User: What surface of the Pseudomonas Tsi6 domain-containing protein does this minibinder cover?

Target: MITIRSTQMDALQRERYLKYARRLVPEVQNSCSVMVQAETENTLLEKILLNLQQAEQYGLFEDRHTKVFVECCFLLGADFHLQPDINKVLNSEGLTADMKVFQMLKKIDASFI

Starting binder: SNEEAKKAIEALIEKYIEELEELIEENPDDPEEYEEILEKAKKLAKKQQKLAKENEDDDDKLLLILIAVKAEFKALIDKLKKLIAEHQ

Here is the predicted structure of the unmutated complex.
Amino acid sequence: MITIRSTQMDALQRERYLKYARRLVPEVQNSCSVMVQAETENTLLEKILLNLQQAEQYGLFEDRHTKVFVECCFLLGADFHLQPDINKVLNSEGLTADMKVFQMLKKIDASFI
Amino acid sequence: SNEEAKKAIEALIEKYIEELEELIEENPDDPEEYEEILEKAKKLAKKQQKLAKENEDDDDKLLLILIAVKAEFKALIDKLKKLIAEHQ
Repeated sequence: MITIRSTQMDALQRERYLKYARRLVPEVQNSCSVMVQAETENTLLEKILLNLQQAEQYGLFEDRHTKVFVECCFLLGADFHLQPDINKVLNSEGLTADMKVFQMLKKIDASFI
Repeated sequence: SNEEAKKAIEALIEKYIEELEELIEENPDDPEEYEEILEKAKKLAKKQQKLAKENEDDDDKLLLILIAVKAEFKALIDKLKKLIAEHQ
């Protein structure tokens, strides 16, 4: 069953993501400057939109959680969340979004040197 | 803790700047490109220190800043090492 409501929700969701993603562009340029210095604003916007969609699939919906996820994508690569230990945390049904973000960051930090 | 994260951020920034400066000093026939990387690193240091101060009460944000310092300074150091190897 395909409904007009499904199509309208996609358009509304995209409009919300677009507004938020535009606000995130300068924040990413500031917090991830070395990684994104060669990127245009339009390229950043497109990448942020994809990252936000991915964060939502992991149950990350609030700005404070999705912003962290987006920044990790630029700092570590768009596929960082596929690393087994990180992916297991993000897919855990027993963790709140706060706990997912914290444990994800701990796993990332432990992977350095 | 927040205090440990703040100290780690400051210590890592100092360590990374010293590493860049040492690499440049060890290669005295350096082109303008080496100094440009060092200048970018010093600007990055100021930016990350400001972010850490602004977020000193936010555990998750400080941990993210620590991760960003590690990732971004590694990229600058790797770029400098590549340029040095190309000039040899």

Expert: It covers a mostly helical surface, where the target's hydrophobic Val34, Met35, Val68, Leu75, Leu105, Ile108 and Phe112 lie beside its charged Glu71 and Asp109. The binder meets it mainly through helix 3, with help from helix 2. All structures here, and all verdicts on whether a mutation helps binding, are computed rather than measured.

User: What happens with phenylalanine in place of Leu63 and glutamine in place of Leu66?

Expert: Predicted affinity is about the same, so the starting binder remains the working design. On helix 3, Phe63 lies against the target's Leu105, Lys106 and Asp109, as leucine did. Position 66 loses only a glancing contact with that aspartate.

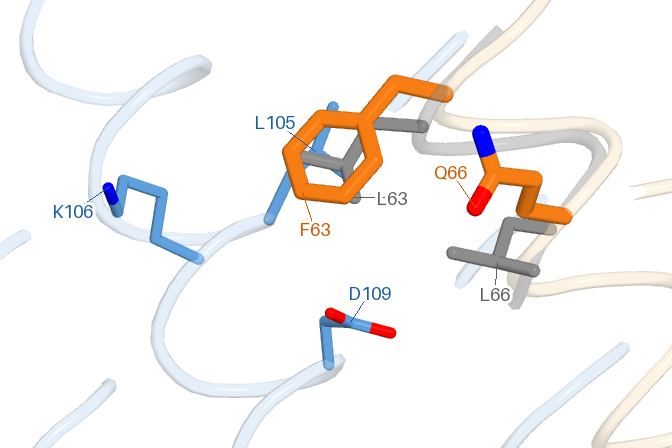
Phenylalanine in place of Leu63 and glutamine in place of Leu66 (old gray, new orange), with target Leu105, Lys106 and Asp109 (blue). Here and below, any dashes link polar atoms that lie close in one sampled model; the discussion ignores those that don't recur across predictions.

User: And methionine in place of Ala71, with serine in place of Ala75?

Expert: The pair is computed to be neutral and is not kept. Met71 reaches target Leu76 and Phe112 without evident benefit, while Ser75, like alanine, only grazes target Val34 and Met35.

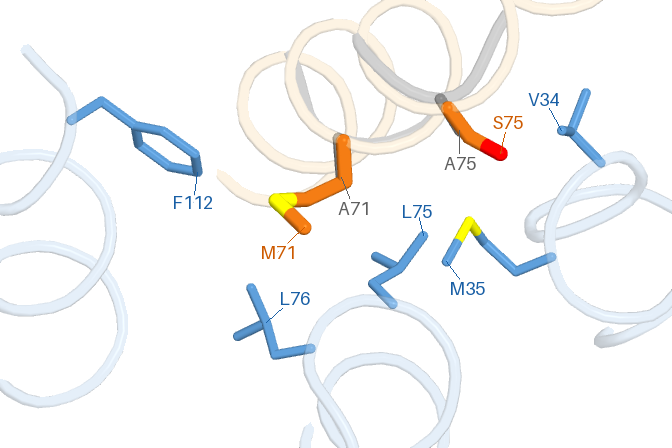
Methionine in place of Ala71 and serine in place of Ala75, with target Val34, Met35, Leu76 and Phe112.

User: What about glutamate in place of Asp60 and aspartate in place of Ile67?

Expert: That brings a large predicted loss. The variant cannot be placed reliably on the target. Ile67 sat against target Leu105, Ile108 and Asp109, so a negative charge there may suffer both burial and repulsion, though neither mutation is tested alone.

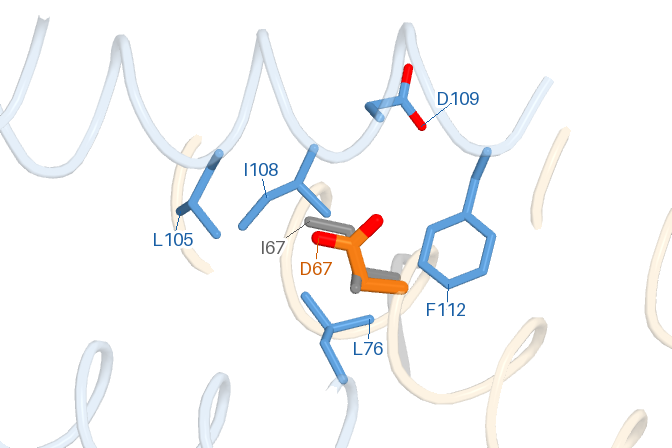
Aspartate in place of Ile67, with target Leu105, Ile108 and Asp109.

User: Isoleucine in place of Leu63, and asparagine in place of Glu72?

Expert: Predicted affinity is lower. Glu72, on helix 3, hydrogen-bonded to the target backbone while resting against its Cys32, Val34, Met35 and Leu75. The shorter asparagine still finds backbone partners but packs only against Val34. That may explain the loss, since Ile63 retains target Leu105 and Lys106.

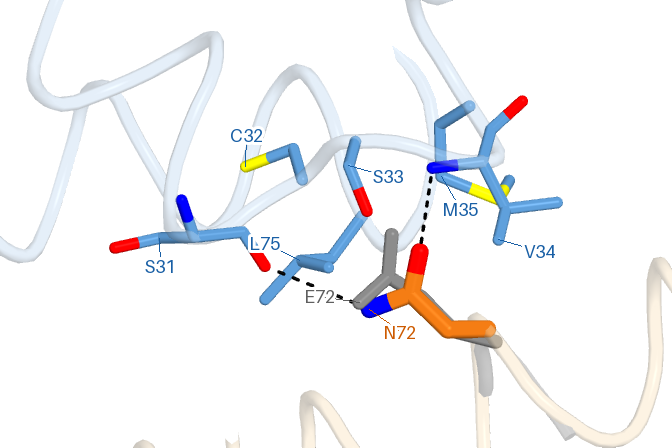
Asparagine in place of Glu72, with target Ser31 through Met35 and Leu75.

User: How about alanine in place of Lys7 and valine in place of Leu64?

Expert: Predicted affinity holds level, and the working design stays. Position 7, on helix 1, makes no lasting target contact either way. Val64 keeps leucine's contact with target Val68 and adds its Glu71 and Leu105.

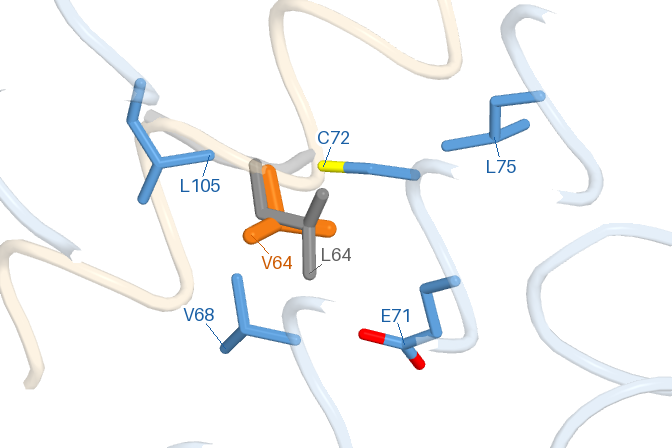
Valine in place of Leu64, with target Val68, Glu71 and Leu105.

User: Alanine in place of Leu64, with glutamine in place of Lys70?

Expert: This is computed to be unfavorable. Ala64 scarcely reaches target Val68, and Gln70 turns a salt bridge with target Asp109 into a hydrogen bond. Either the lost packing or the lost charge could be responsible.

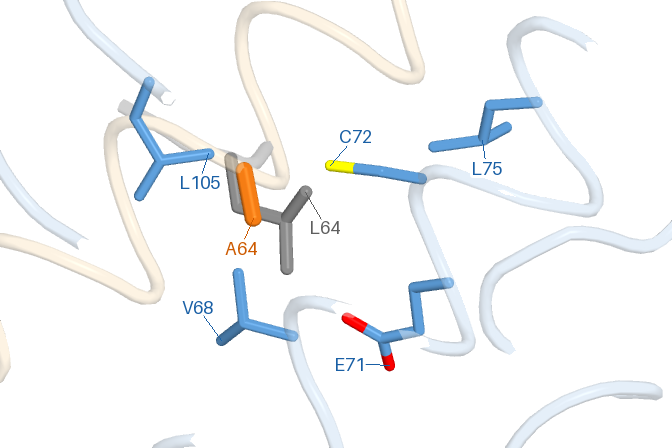
Alanine in place of Leu64, with target Val68, Glu71 and Leu105.

User: What of leucine in place of Ile67 and arginine in place of Glu72?

Expert: Predicted affinity is far lower. No trustworthy bound arrangement emerges, so the new contacts are unknown. Long, positive arginine may not fit where glutamate met the target backbone, but leucine's different branching could also matter.

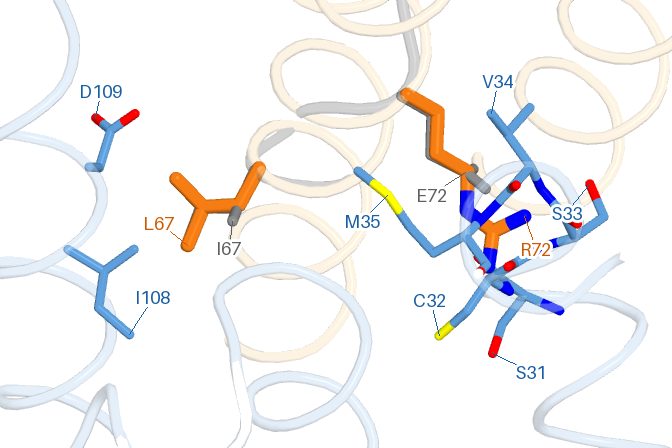
Leucine in place of Ile67 and arginine in place of Glu72, overlaid on the earlier design's pose, with target Ser31 through Met35, Ile108 and Asp109.

User: Glutamate in place of Asp59, and arginine in place of Lys61?

Expert: This is a predicted gain, and the variant becomes the working design. Neither helix 3 position engaged the target steadily before. Now Glu59 touches target Phe102, and Arg61 forms a salt bridge with target Glu71, despite the target's positive Lys67 nearby. Longer reach plausibly helps, though the contributions cannot be separated.

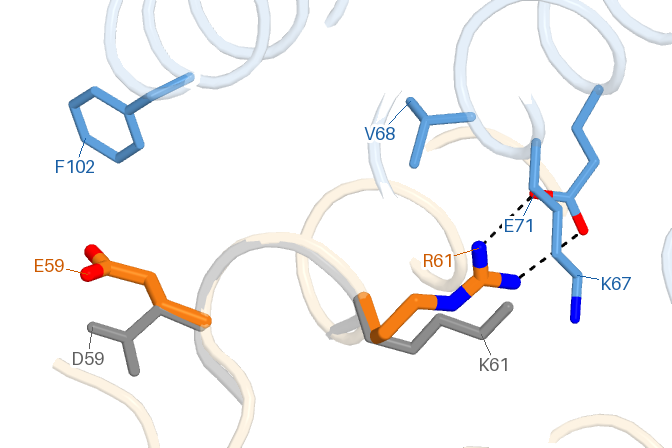
Glutamate in place of Asp59 and arginine in place of Lys61, with target Lys67, Glu71 and Phe102.

User: What about isoleucine in place of Lys70 and leucine in place of Ala71?

Expert: There is little predicted change, so neither carries forward. Position 70 loses its salt bridge to target Asp109, while Leu71 settles against target Leu75, Leu76 and Phe112. The effects may cancel.

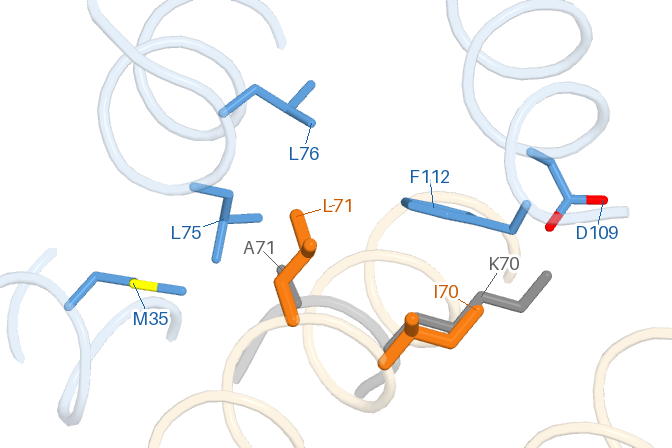
Isoleucine in place of Lys70 and leucine in place of Ala71, with target Leu75, Asp109 and Phe112.

User: Phenylalanine in place of Leu64, with glycine in place of Glu72?

Expert: The result is a predicted loss. Phe64 covers more than leucine did, including target Val68, Cys72 and Leu75, but Gly72 gives up glutamate's hydrogen bonds and nearly all its packing. That seems the likelier cause.

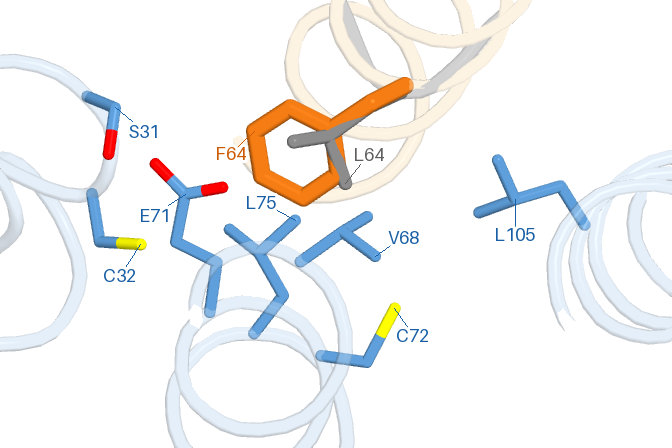
Phenylalanine in place of Leu64, with target Val68, Glu71, Cys72 and Leu75.

User: And methionine in place of Gln48, with tyrosine in place of the binder's Leu76?

Expert: Computed binding hardly moves, and both are set aside. Position 48, on helix 2, still only brushes target Ser31, and Tyr76 leans on target Val34 as leucine did.

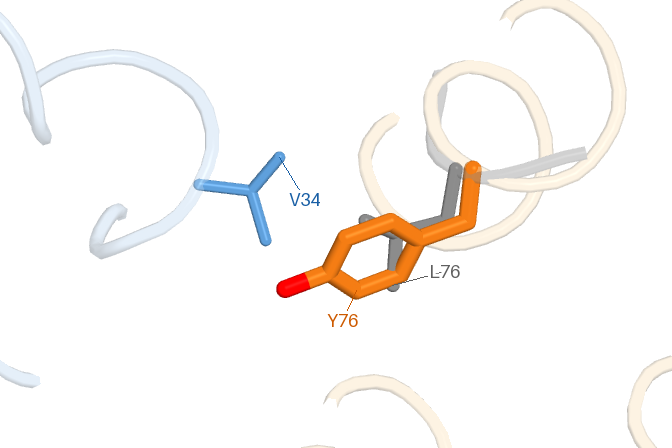
Tyrosine in place of binder Leu76, with target Val34.

User: Arginine in place of Lys47, and glutamine in place of Lys70?

Expert: Predicted affinity is similar, leaving the working design unchanged. Arg47, on helix 2, adds hydrogen bonds to target Asn30 and Ser33. Gln70 loses the salt bridge but stays against target Phe112. Either arginine compensates or that bridge matters little.

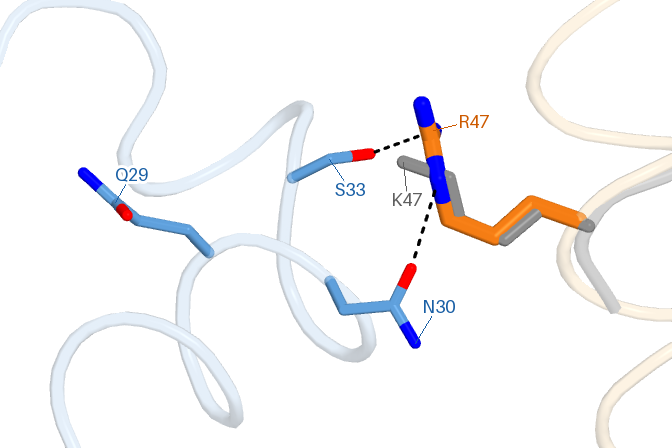
Arginine in place of Lys47, with target Gln29, Asn30 and Ser33.

User: What about phenylalanine in place of both Leu64 and Ile67?

Expert: That is computed to be strongly unfavorable. Both rings find hydrophobic partners, including target Leu75, so the contacts do not readily explain it. Phe67 does lose target Leu105 and Asp109, suggesting that the added bulk may shift the helix.

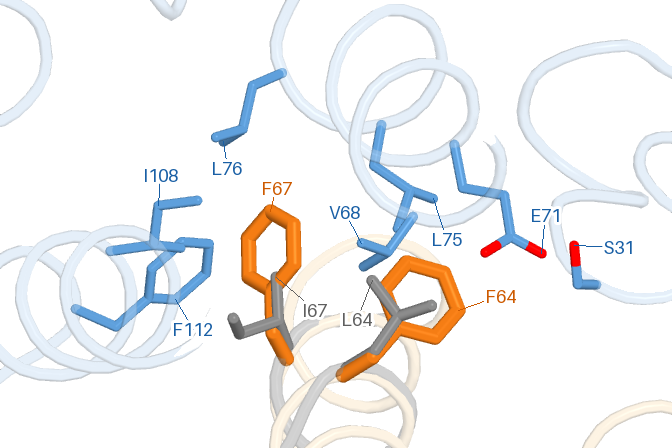
Phenylalanine in place of Leu64 and Ile67, with target Val68, Leu75, Ile108 and Phe112.

User: Tyrosine in place of Ala68, with glutamine in place of Glu72?

Expert: The prediction is essentially unchanged, and the pair is not adopted. Tyr68 keeps alanine's contact with target Leu75 and hydrogen-bonds to target Glu71. Gln72 preserves glutamate's packing and bonds to the backbone of target Ser31, Ser33 and Val34.

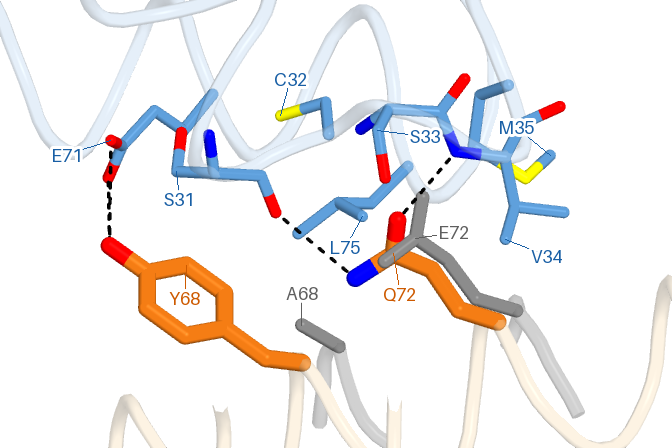
Tyrosine in place of Ala68 and glutamine in place of Glu72, with target Ser31 through Met35, Glu71 and Leu75.

User: Alanine in place of Leu44, with glutamine in place of Glu72?

Expert: Predicted affinity is higher, making this the working design. Ala44, on helix 2, largely releases target Val34, while Gln72 again keeps glutamate's packing and bonds to the target backbone. Binder Lys40 now meets target Gln37, and binder Gln48 and Leu51 engage target Ser31, although Glu59 leaves target Phe102. Glutamine's amide can both donate and accept hydrogen bonds, and alanine may let helix 2 settle closer. Glutamine brought no predicted gain alongside Tyr68, so the credit stays with the pair.

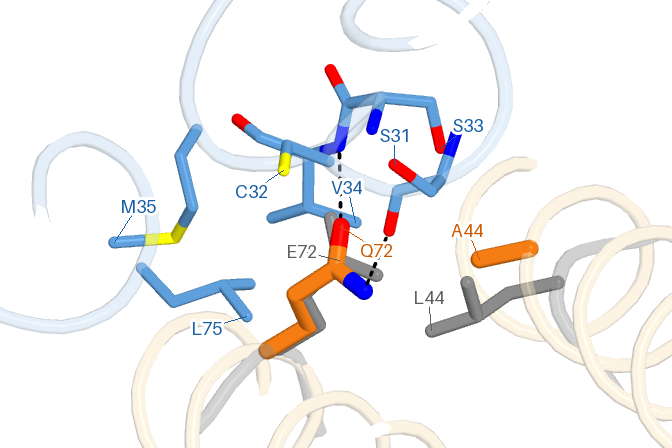
Alanine in place of Leu44 and glutamine in place of Glu72, with target Ser31 through Met35 and Leu75.

User: Methionine in place of Leu66, and glutamate in place of Lys70?

Expert: This is computed to be neutral and is not kept. Position 66 remains peripheral. Glu70 replaces the salt bridge with a like charge near target Asp109 yet still rests on target Phe112, suggesting that charge matters little here.

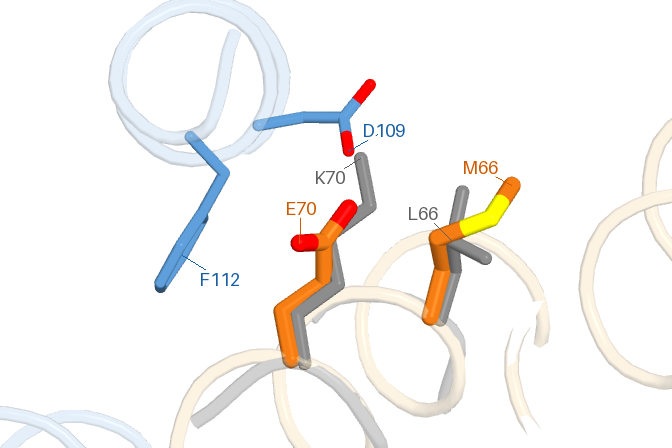
Methionine in place of Leu66 and glutamate in place of Lys70, with target Asp109 and Phe112.

User: Which design is best overall?

Expert: The one with alanine in place of Leu44, glutamate in place of Asp59, arginine in place of Lys61 and glutamine in place of Glu72. Its predicted affinity is far higher than the starting binder's, and its interface is confidently modelled.

Final binder: SNEEAKKAIEALIEKYIEELEELIEENPDDPEEYEEILEKAKKAAKKQQKLAKENEDDEDRLLLILIAVKAQFKALIDKLKKLIAEHQ

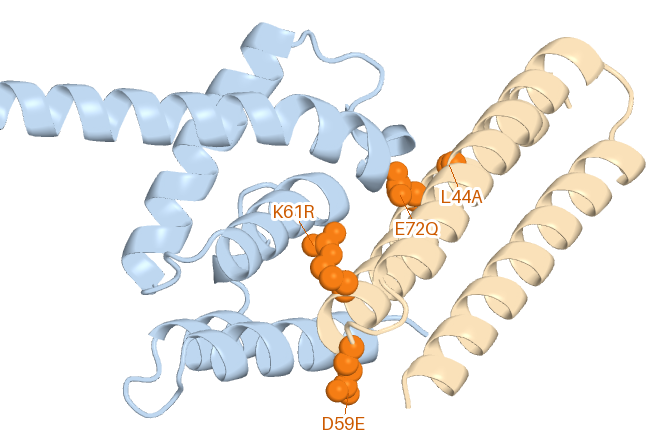
The final complex, with the target pale blue, the binder pale orange and the mutated side chains as orange spheres.

User: What does this target want from a binder?

Expert: The predictions favor a hydrophobic face on helix 3, with binder Leu63, Leu64 and Ile67 around target Leu105. Position 63 tolerates phenylalanine and 64 tolerates valine. At 72, they favor a side chain of glutamine's or glutamate's length that packs while hydrogen-bonding to the target backbone. The predicted gains come from Gln72 paired with a small Ala44, and from Glu59 paired with Arg61, which reaches target Glu71. Binder position 70 accepts varied side chains that lie against target Phe112.

The predictions disfavor variants that replace Ile67, put alanine or phenylalanine at 64, or put glycine, asparagine or arginine at 72, though each was tested with a second mutation. Extra bulk at binder positions 68, 71 and 76 brings no evident predicted benefit.